Q: An arginine on one of the target's helices sits among the loops of a designed nanobody. The target is dethiobiotin synthetase from Cyanobacteriota, and both chains are numbered sequentially, without an antibody numbering scheme.

Target sequence: MDYKTACEFAIAQGLPTGENPDAFLLRLQAGEPPVPGQVTSLLLALSIIAEQSQEQQLLERHLVCALHRLAMESRQAFVQHKQSGLIWPPLLDQDLTRIAIAVGKIFAPQQAIALRPGQ

Starting nanobody: EVQLVESGGRLVRTGGSLRLSCAASGFTGLNVFIGWFRQAPGKEREVVAAIDVYQGDTWHADSVKGRFTISRDNAKNTVYLQMNSLKPEDTAVYYCAAFAIDLGRRTSHLYWGQGTQVTVSS

In silico complex, binder last:
């Protein structure tokens, strides 16, 4: 999986066009657990994006939208269904935290370690 | 200290089999999953298989599905890639990589091994 493929995968999972009912966000919104291997492939894609975008000042708009939805709307779906009595797989809560942390790396790269000169 | 050490790459014939090993250390207290990546000459690096070390979930790329199997030794911090029915297009440098998440600090990092060469001859 290269950077382009990782971005396309993240967009497909977080900003689906309606032709993929197994997209990560759509499944959680429907109260369905992720497909086997889906979290693993998503986390790998996010890690590649984070590594390759460390020196970039700009991210593509569709990617930004997908990343926001993967971090925030997936958690909202999880919480809403759990509050309505749905029993999720025991490890999904941790997976959502892992996804949110990975997205956070993309948006806030190691700027705290490599502060901009002149600040 | 985080270390990833690959081993097992060599020259094999088409149709042959090979097992790669990735010894992972220094990840105590981190949430980790490990992937096998490959890079053929003139191509970008691609992931071919991955395993969530904690949950045991696996993923394989379509190009290797049914031929390659990622696995973990429960007694060791070692991840394997079993490669069967090898083809010349599988020729590449294979890298072990670990995506480590510190849940407490809410940070993450991708660590790379040095790579091991797999060459599949006609």

How are the variants compared?

A: Each is set against the parent sequence, meaning the best design so far. The structures, and every verdict of stronger, weaker or unchanged binding, are computed rather than measured. That arginine is target R98, part of a largely helical site that meets all three CDRs and some of the binder's framework.

Q: What does S108→R in CDR3 do?

A: Predicted affinity falls sharply. Binder S108 makes a backbone hydrogen bond to target K105, whereas the variant cannot be placed reliably on the target. A long, positive side chain plausibly suffers from crowding and repulsion beside that lysine.

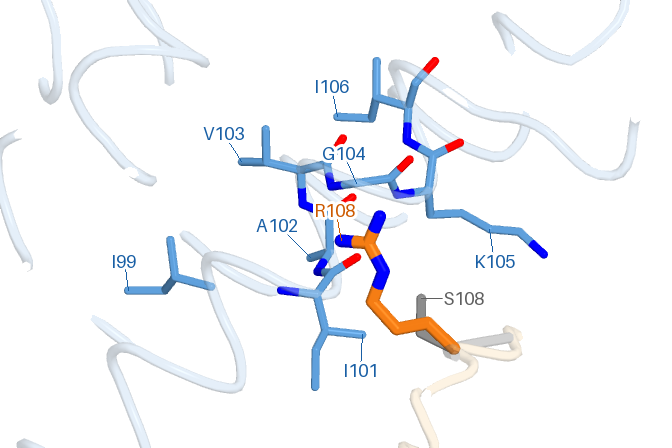
S108→R is shown near target I101, A102 and K105, with the old side chain gray, the new one orange and target residues blue. These views use one predicted model apiece and draw its polar contacts as dashes; the description keeps to bonds found in a majority of the models.

Q: And W59→Q in CDR2?

A: It is predicted to be very damaging. The tryptophan rests against target S41, and with glutamine no dependable binding arrangement emerges. The broad ring may supply a surface that a flexible amide cannot replace.

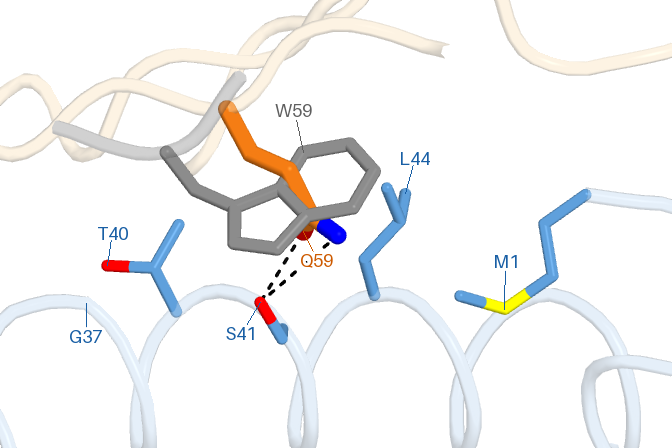
W59→Q is shown with target G37, T40, S41 and L44.

Q: How does L103→N in CDR3 fare?

A: It is predicted to diminish binding greatly. The leucine lies against target Q94, while the variant's placement is too uncertain to assign contacts. The two side chains are close in size, which suggests that the added polarity is the problem.

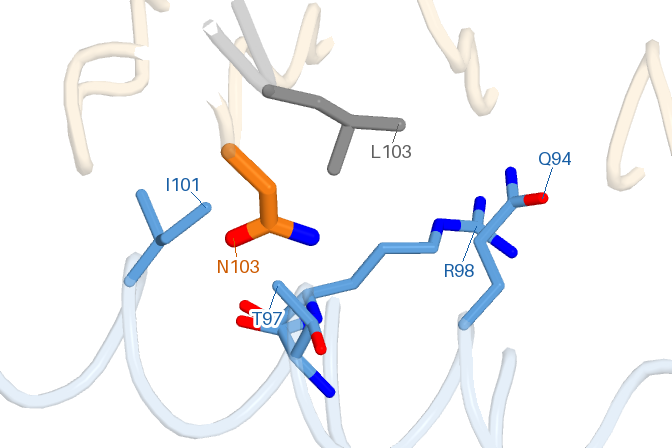
L103→N appears beside target Q94, T97, R98 and I101.

Q: What about Y54→N + R106→L, in CDR2 and CDR3?

A: The pair is predicted to be tolerated, with no clear gain, so the start remains the parent sequence. N54 gives up the tyrosine's contact with target L91, while L106 touches target I101 as the arginine does. New contacts elsewhere, including a hydrogen bond from binder D57 to target T40, may offset the loss.

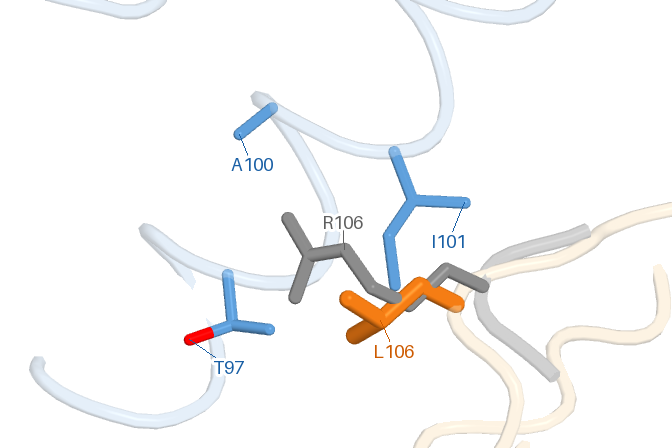
R106→L is drawn with target T97, A100 and I101.

Q: What follows from F99→L + H109→D, both in CDR3?

A: Predicted affinity rises markedly, and both edits enter the parent sequence. L99 keeps the phenylalanine's contacts with target L43 and S47 but loses A102. Where H109 only grazes target K105 and Q110, D109 forms a salt bridge with K105. Elsewhere, binder D57 gains hydrogen bonds to target G37 and T40, and binder D52 loses its salt bridge to target R98. The new charge pair is an appealing explanation, but neither edit is tested alone.

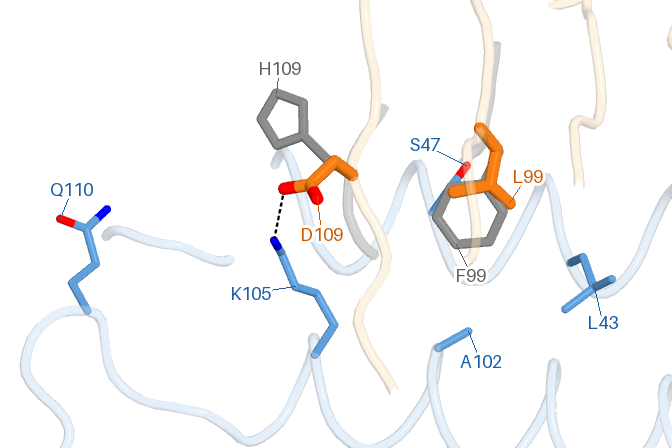
F99→L + H109→D is shown with target L43, S47, A102, K105 and Q110.

Q: And Q55→F in CDR2 + D109→N?

A: This combination is predicted to diminish binding and is not kept. F55 retains contact with target L91 and reaches R98, but loses the glutamine's hydrogen bond to target D95. N109 trades the salt bridge for hydrogen bonds to target K105 and Q110. Either polar loss could be responsible, even though binder D52 regains its bridge to target R98.

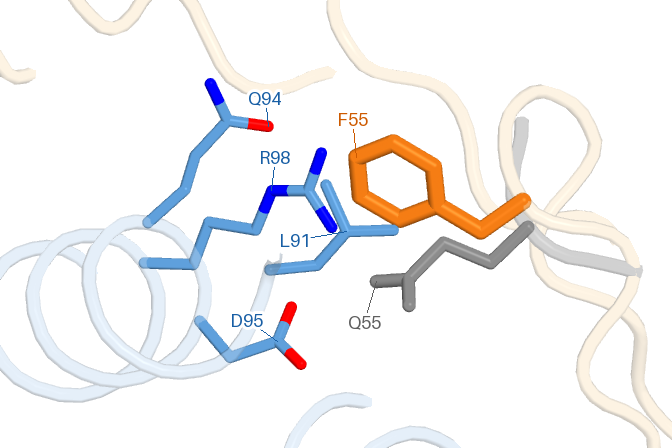
Q55→F appears with target L91, Q94, D95 and R98.

Q: What does I51→S in CDR2 do?

A: Predicted affinity falls. The isoleucine only brushes target T40, and serine has no lasting contact, so the interface explains little. The isoleucine may instead support the nanobody's own fold.

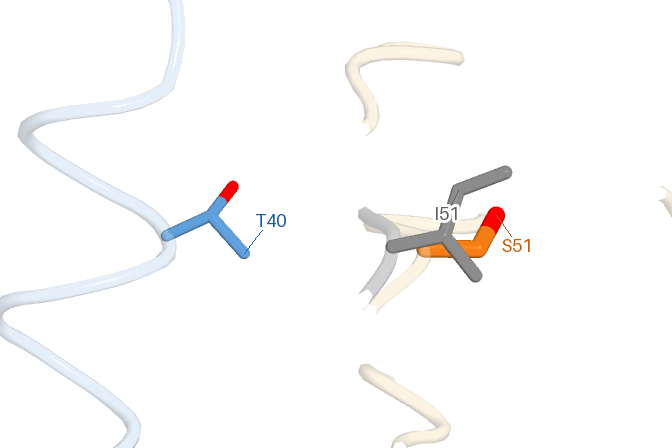
I51→S is shown near target T40.

Q: How about R106→L + S108→M?

A: Together they are predicted to be damaging. Binder position 106 still meets target I101, and M108 keeps the backbone hydrogen bond to target K105 while adding packing against A102 and K105. Extra contact evidently need not help. Because R106→L also belongs to a tolerated pair, suspicion falls on bulk at 108, though this variant does not isolate it.

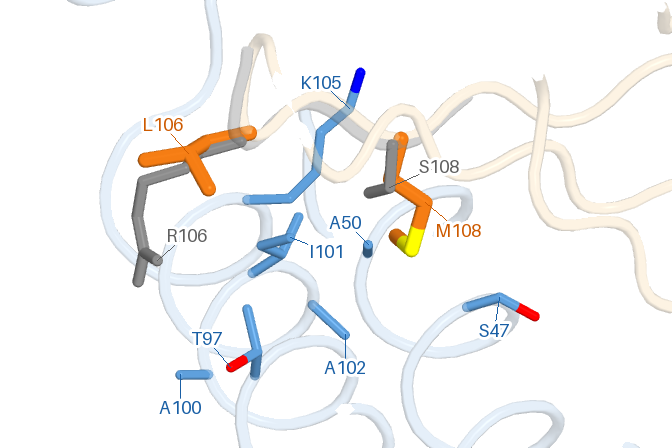
R106→L + S108→M is drawn with target I101, A102 and K105.

Q: What happens with D52→K + L110→S, in CDR2 and CDR3?

A: Predicted affinity drops steeply. In the parent sequence, D52 lies near the like-charged target D95, and L110 sits against target S47 and E51. Lysine might seem to relieve that repulsion, but it would also approach target R98, while serine removes nonpolar surface. The variant has no trustworthy modelled position, and the blame cannot be divided.

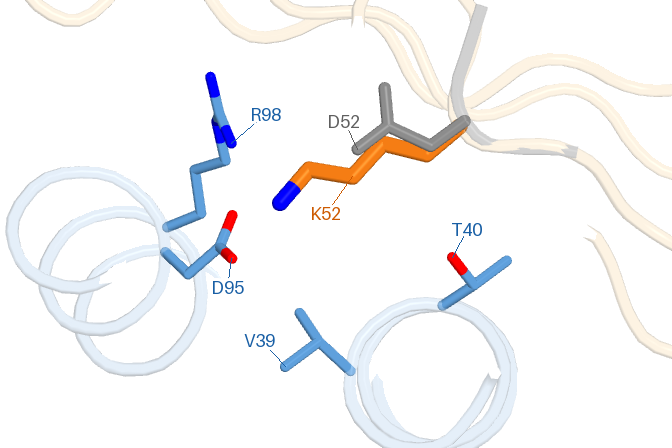
D52→K is shown with target V39, T40, D95 and R98.

Q: And N31→D in CDR1?

A: This edit is predicted to boost binding, and it joins the parent sequence. Asparagine touches target R98 and hydrogen-bonds to it, while aspartate keeps the contact and forms a salt bridge. With shape nearly unchanged, the matching charge is the likely benefit, despite binder L103 losing contact with target Q94.

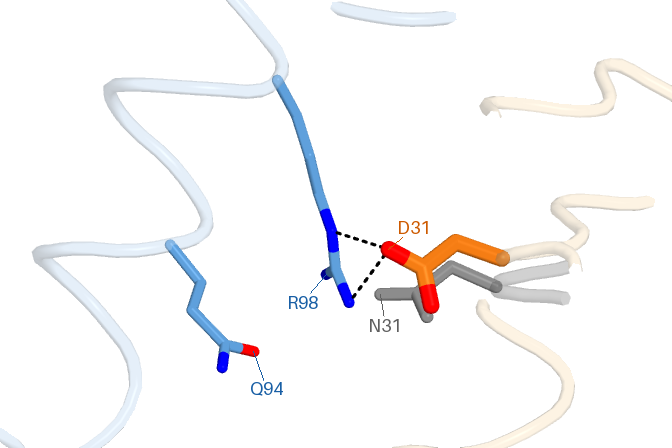
N31→D appears beside target Q94 and R98.

Q: What does D57→N in CDR2 do?

A: It is predicted to be severely damaging. D57 hydrogen-bonds to target T40 and the backbone of G37, whereas asparagine scarcely reaches either. These target residues lie at the start of a helix, where exposed backbone NH groups often favor a negative charge. That may be why the neutral amide is a poor substitute.

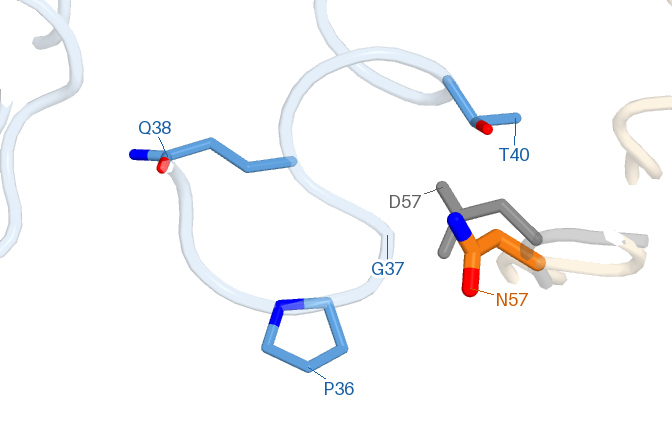
D57→N is drawn with target P36, G37, Q38 and T40.

Q: How does L110→V fare?

A: Predicted affinity falls a long way. Leucine spans target S47 and E51, but valine reaches only E51, and binder F33 also loses contact with target T40. Being nonpolar seems insufficient here without leucine's reach.

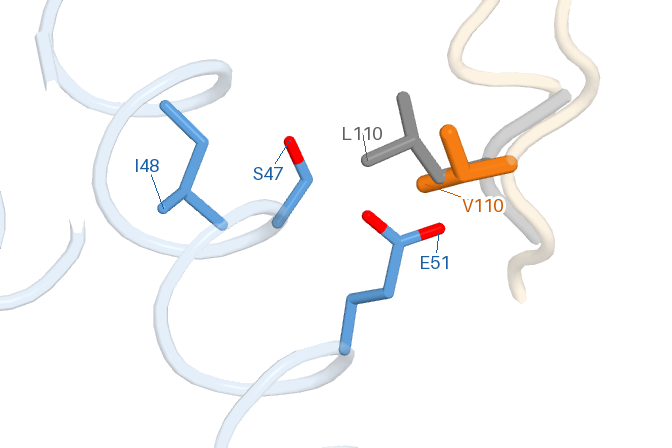
L110→V is shown with target S47, I48 and E51.

Q: What about F33→V in CDR1?

A: It is predicted to be advantageous and is carried forward. Phenylalanine lies against target T40, L43 and R98, while valine only skims T40 and L43. Elsewhere, binder L103 regains target Q94, and binder W112 gains target I48. The local contacts do not explain the improvement, but removing the ring may let other parts of the interface settle closer.

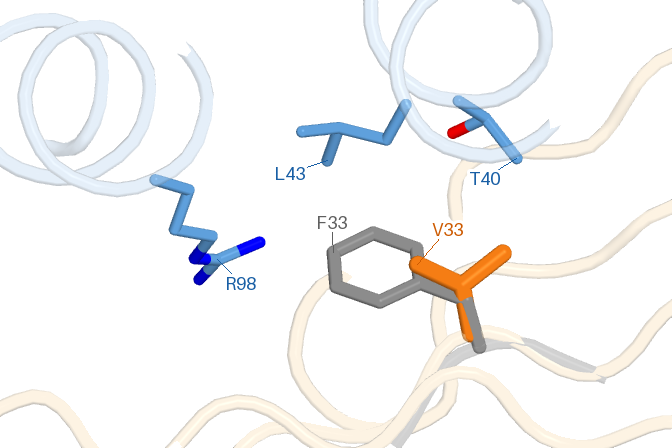
F33→V appears with target T40, L43 and R98.

Q: And L103→F?

A: Predicted binding is essentially unchanged, so leucine stays. The ring extends contact from target Q94 alone to T97, R98 and I101 as well, without evident benefit. Taken with the asparagine variant, this suggests that nonpolar character matters more here than size.

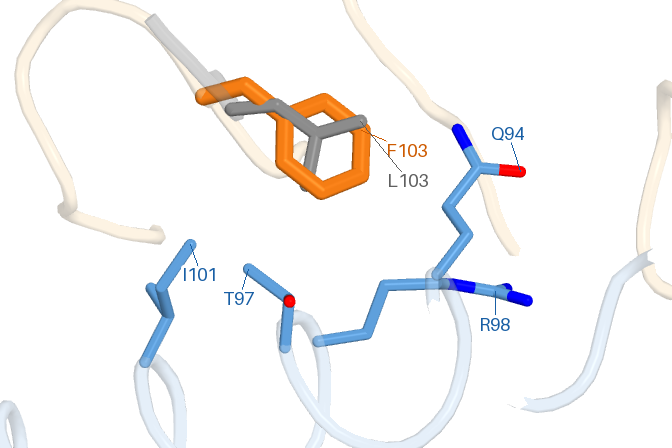
L103→F is drawn beside target Q94, T97, R98 and I101.

Q: What comes of D31→N + S108→K?

A: The pair is predicted to diminish binding drastically. The parent sequence has a salt bridge from D31 to target R98 and a backbone hydrogen bond from S108 to target K105, while the variant finds no reliable placement. Both edits probably contribute, since one undoes a favorable change and the other again puts a long, positive side chain at 108.

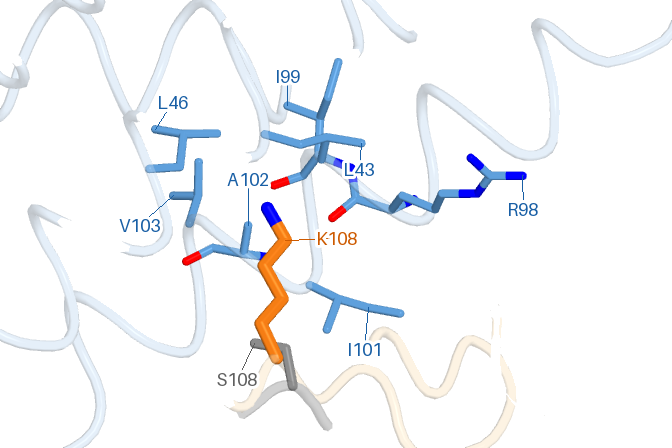
S108→K is shown with target L43, R98, I101 and A102.

Q: What does L99→N do?

A: Predicted affinity falls heavily. Leucine nestles against target L43 and S47, whereas asparagine holds no consistent contact. The nanobody shifts position, and its R45 loses a backbone hydrogen bond with target M1. A polar amide probably suits the patch around target L43 poorly.

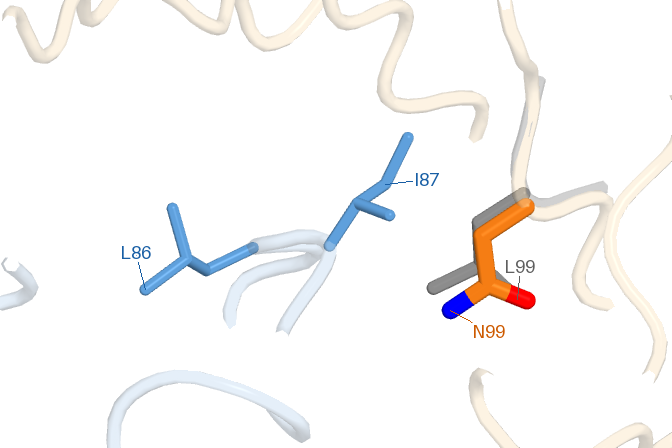
L99→N is shown with target L86 and I87.

Q: Which design ranks highest overall?

A: The one carrying N31→D + F33→V + F99→L + H109→D. It is predicted to bind far better than the start, and its interface is modelled with confidence.

Final sequence: EVQLVESGGRLVRTGGSLRLSCAASGFTGLDVVIGWFRQAPGKEREVVAAIDVYQGDTWHADSVKGRFTISRDNAKNTVYLQMNSLKPEDTAVYYCAALAIDLGRRTSDLYWGQGTQVTVSS

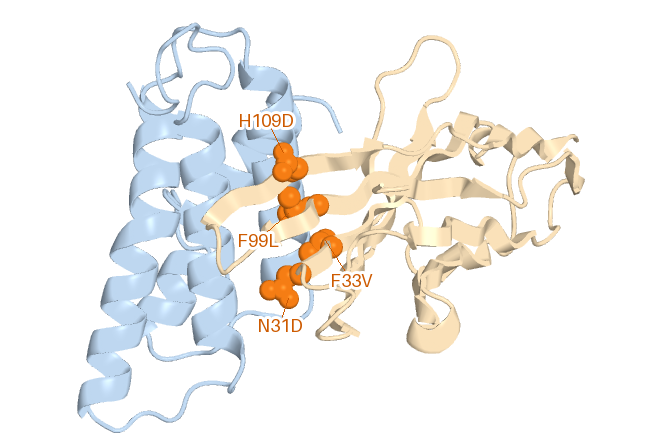
The whole final complex is shown with the target pale blue, the binder pale orange and the side chains that differ from the start as orange spheres.

Q: So what does this target want from a binder?

A: The predictions favor aspartate at three binder positions: 31 facing target R98, 57 facing target G37 and T40, and 109 facing target K105, although the evidence for 109 comes only from paired edits. They also favor nonpolar packing from leucines at 99 and 110 around target S47, tryptophan at 59, and leucine or phenylalanine at 103. Binder framework residues F37, V47 and W112 cover target L44, I48 and E51, but no variant tests them.

Valine is preferred to phenylalanine at binder position 33, and S108 and I51 are best left alone. The predictions argue against long or positive side chains at 108, polar amides at 59, 99 or 103, a shorter side chain at 110, and removing the charge at 57.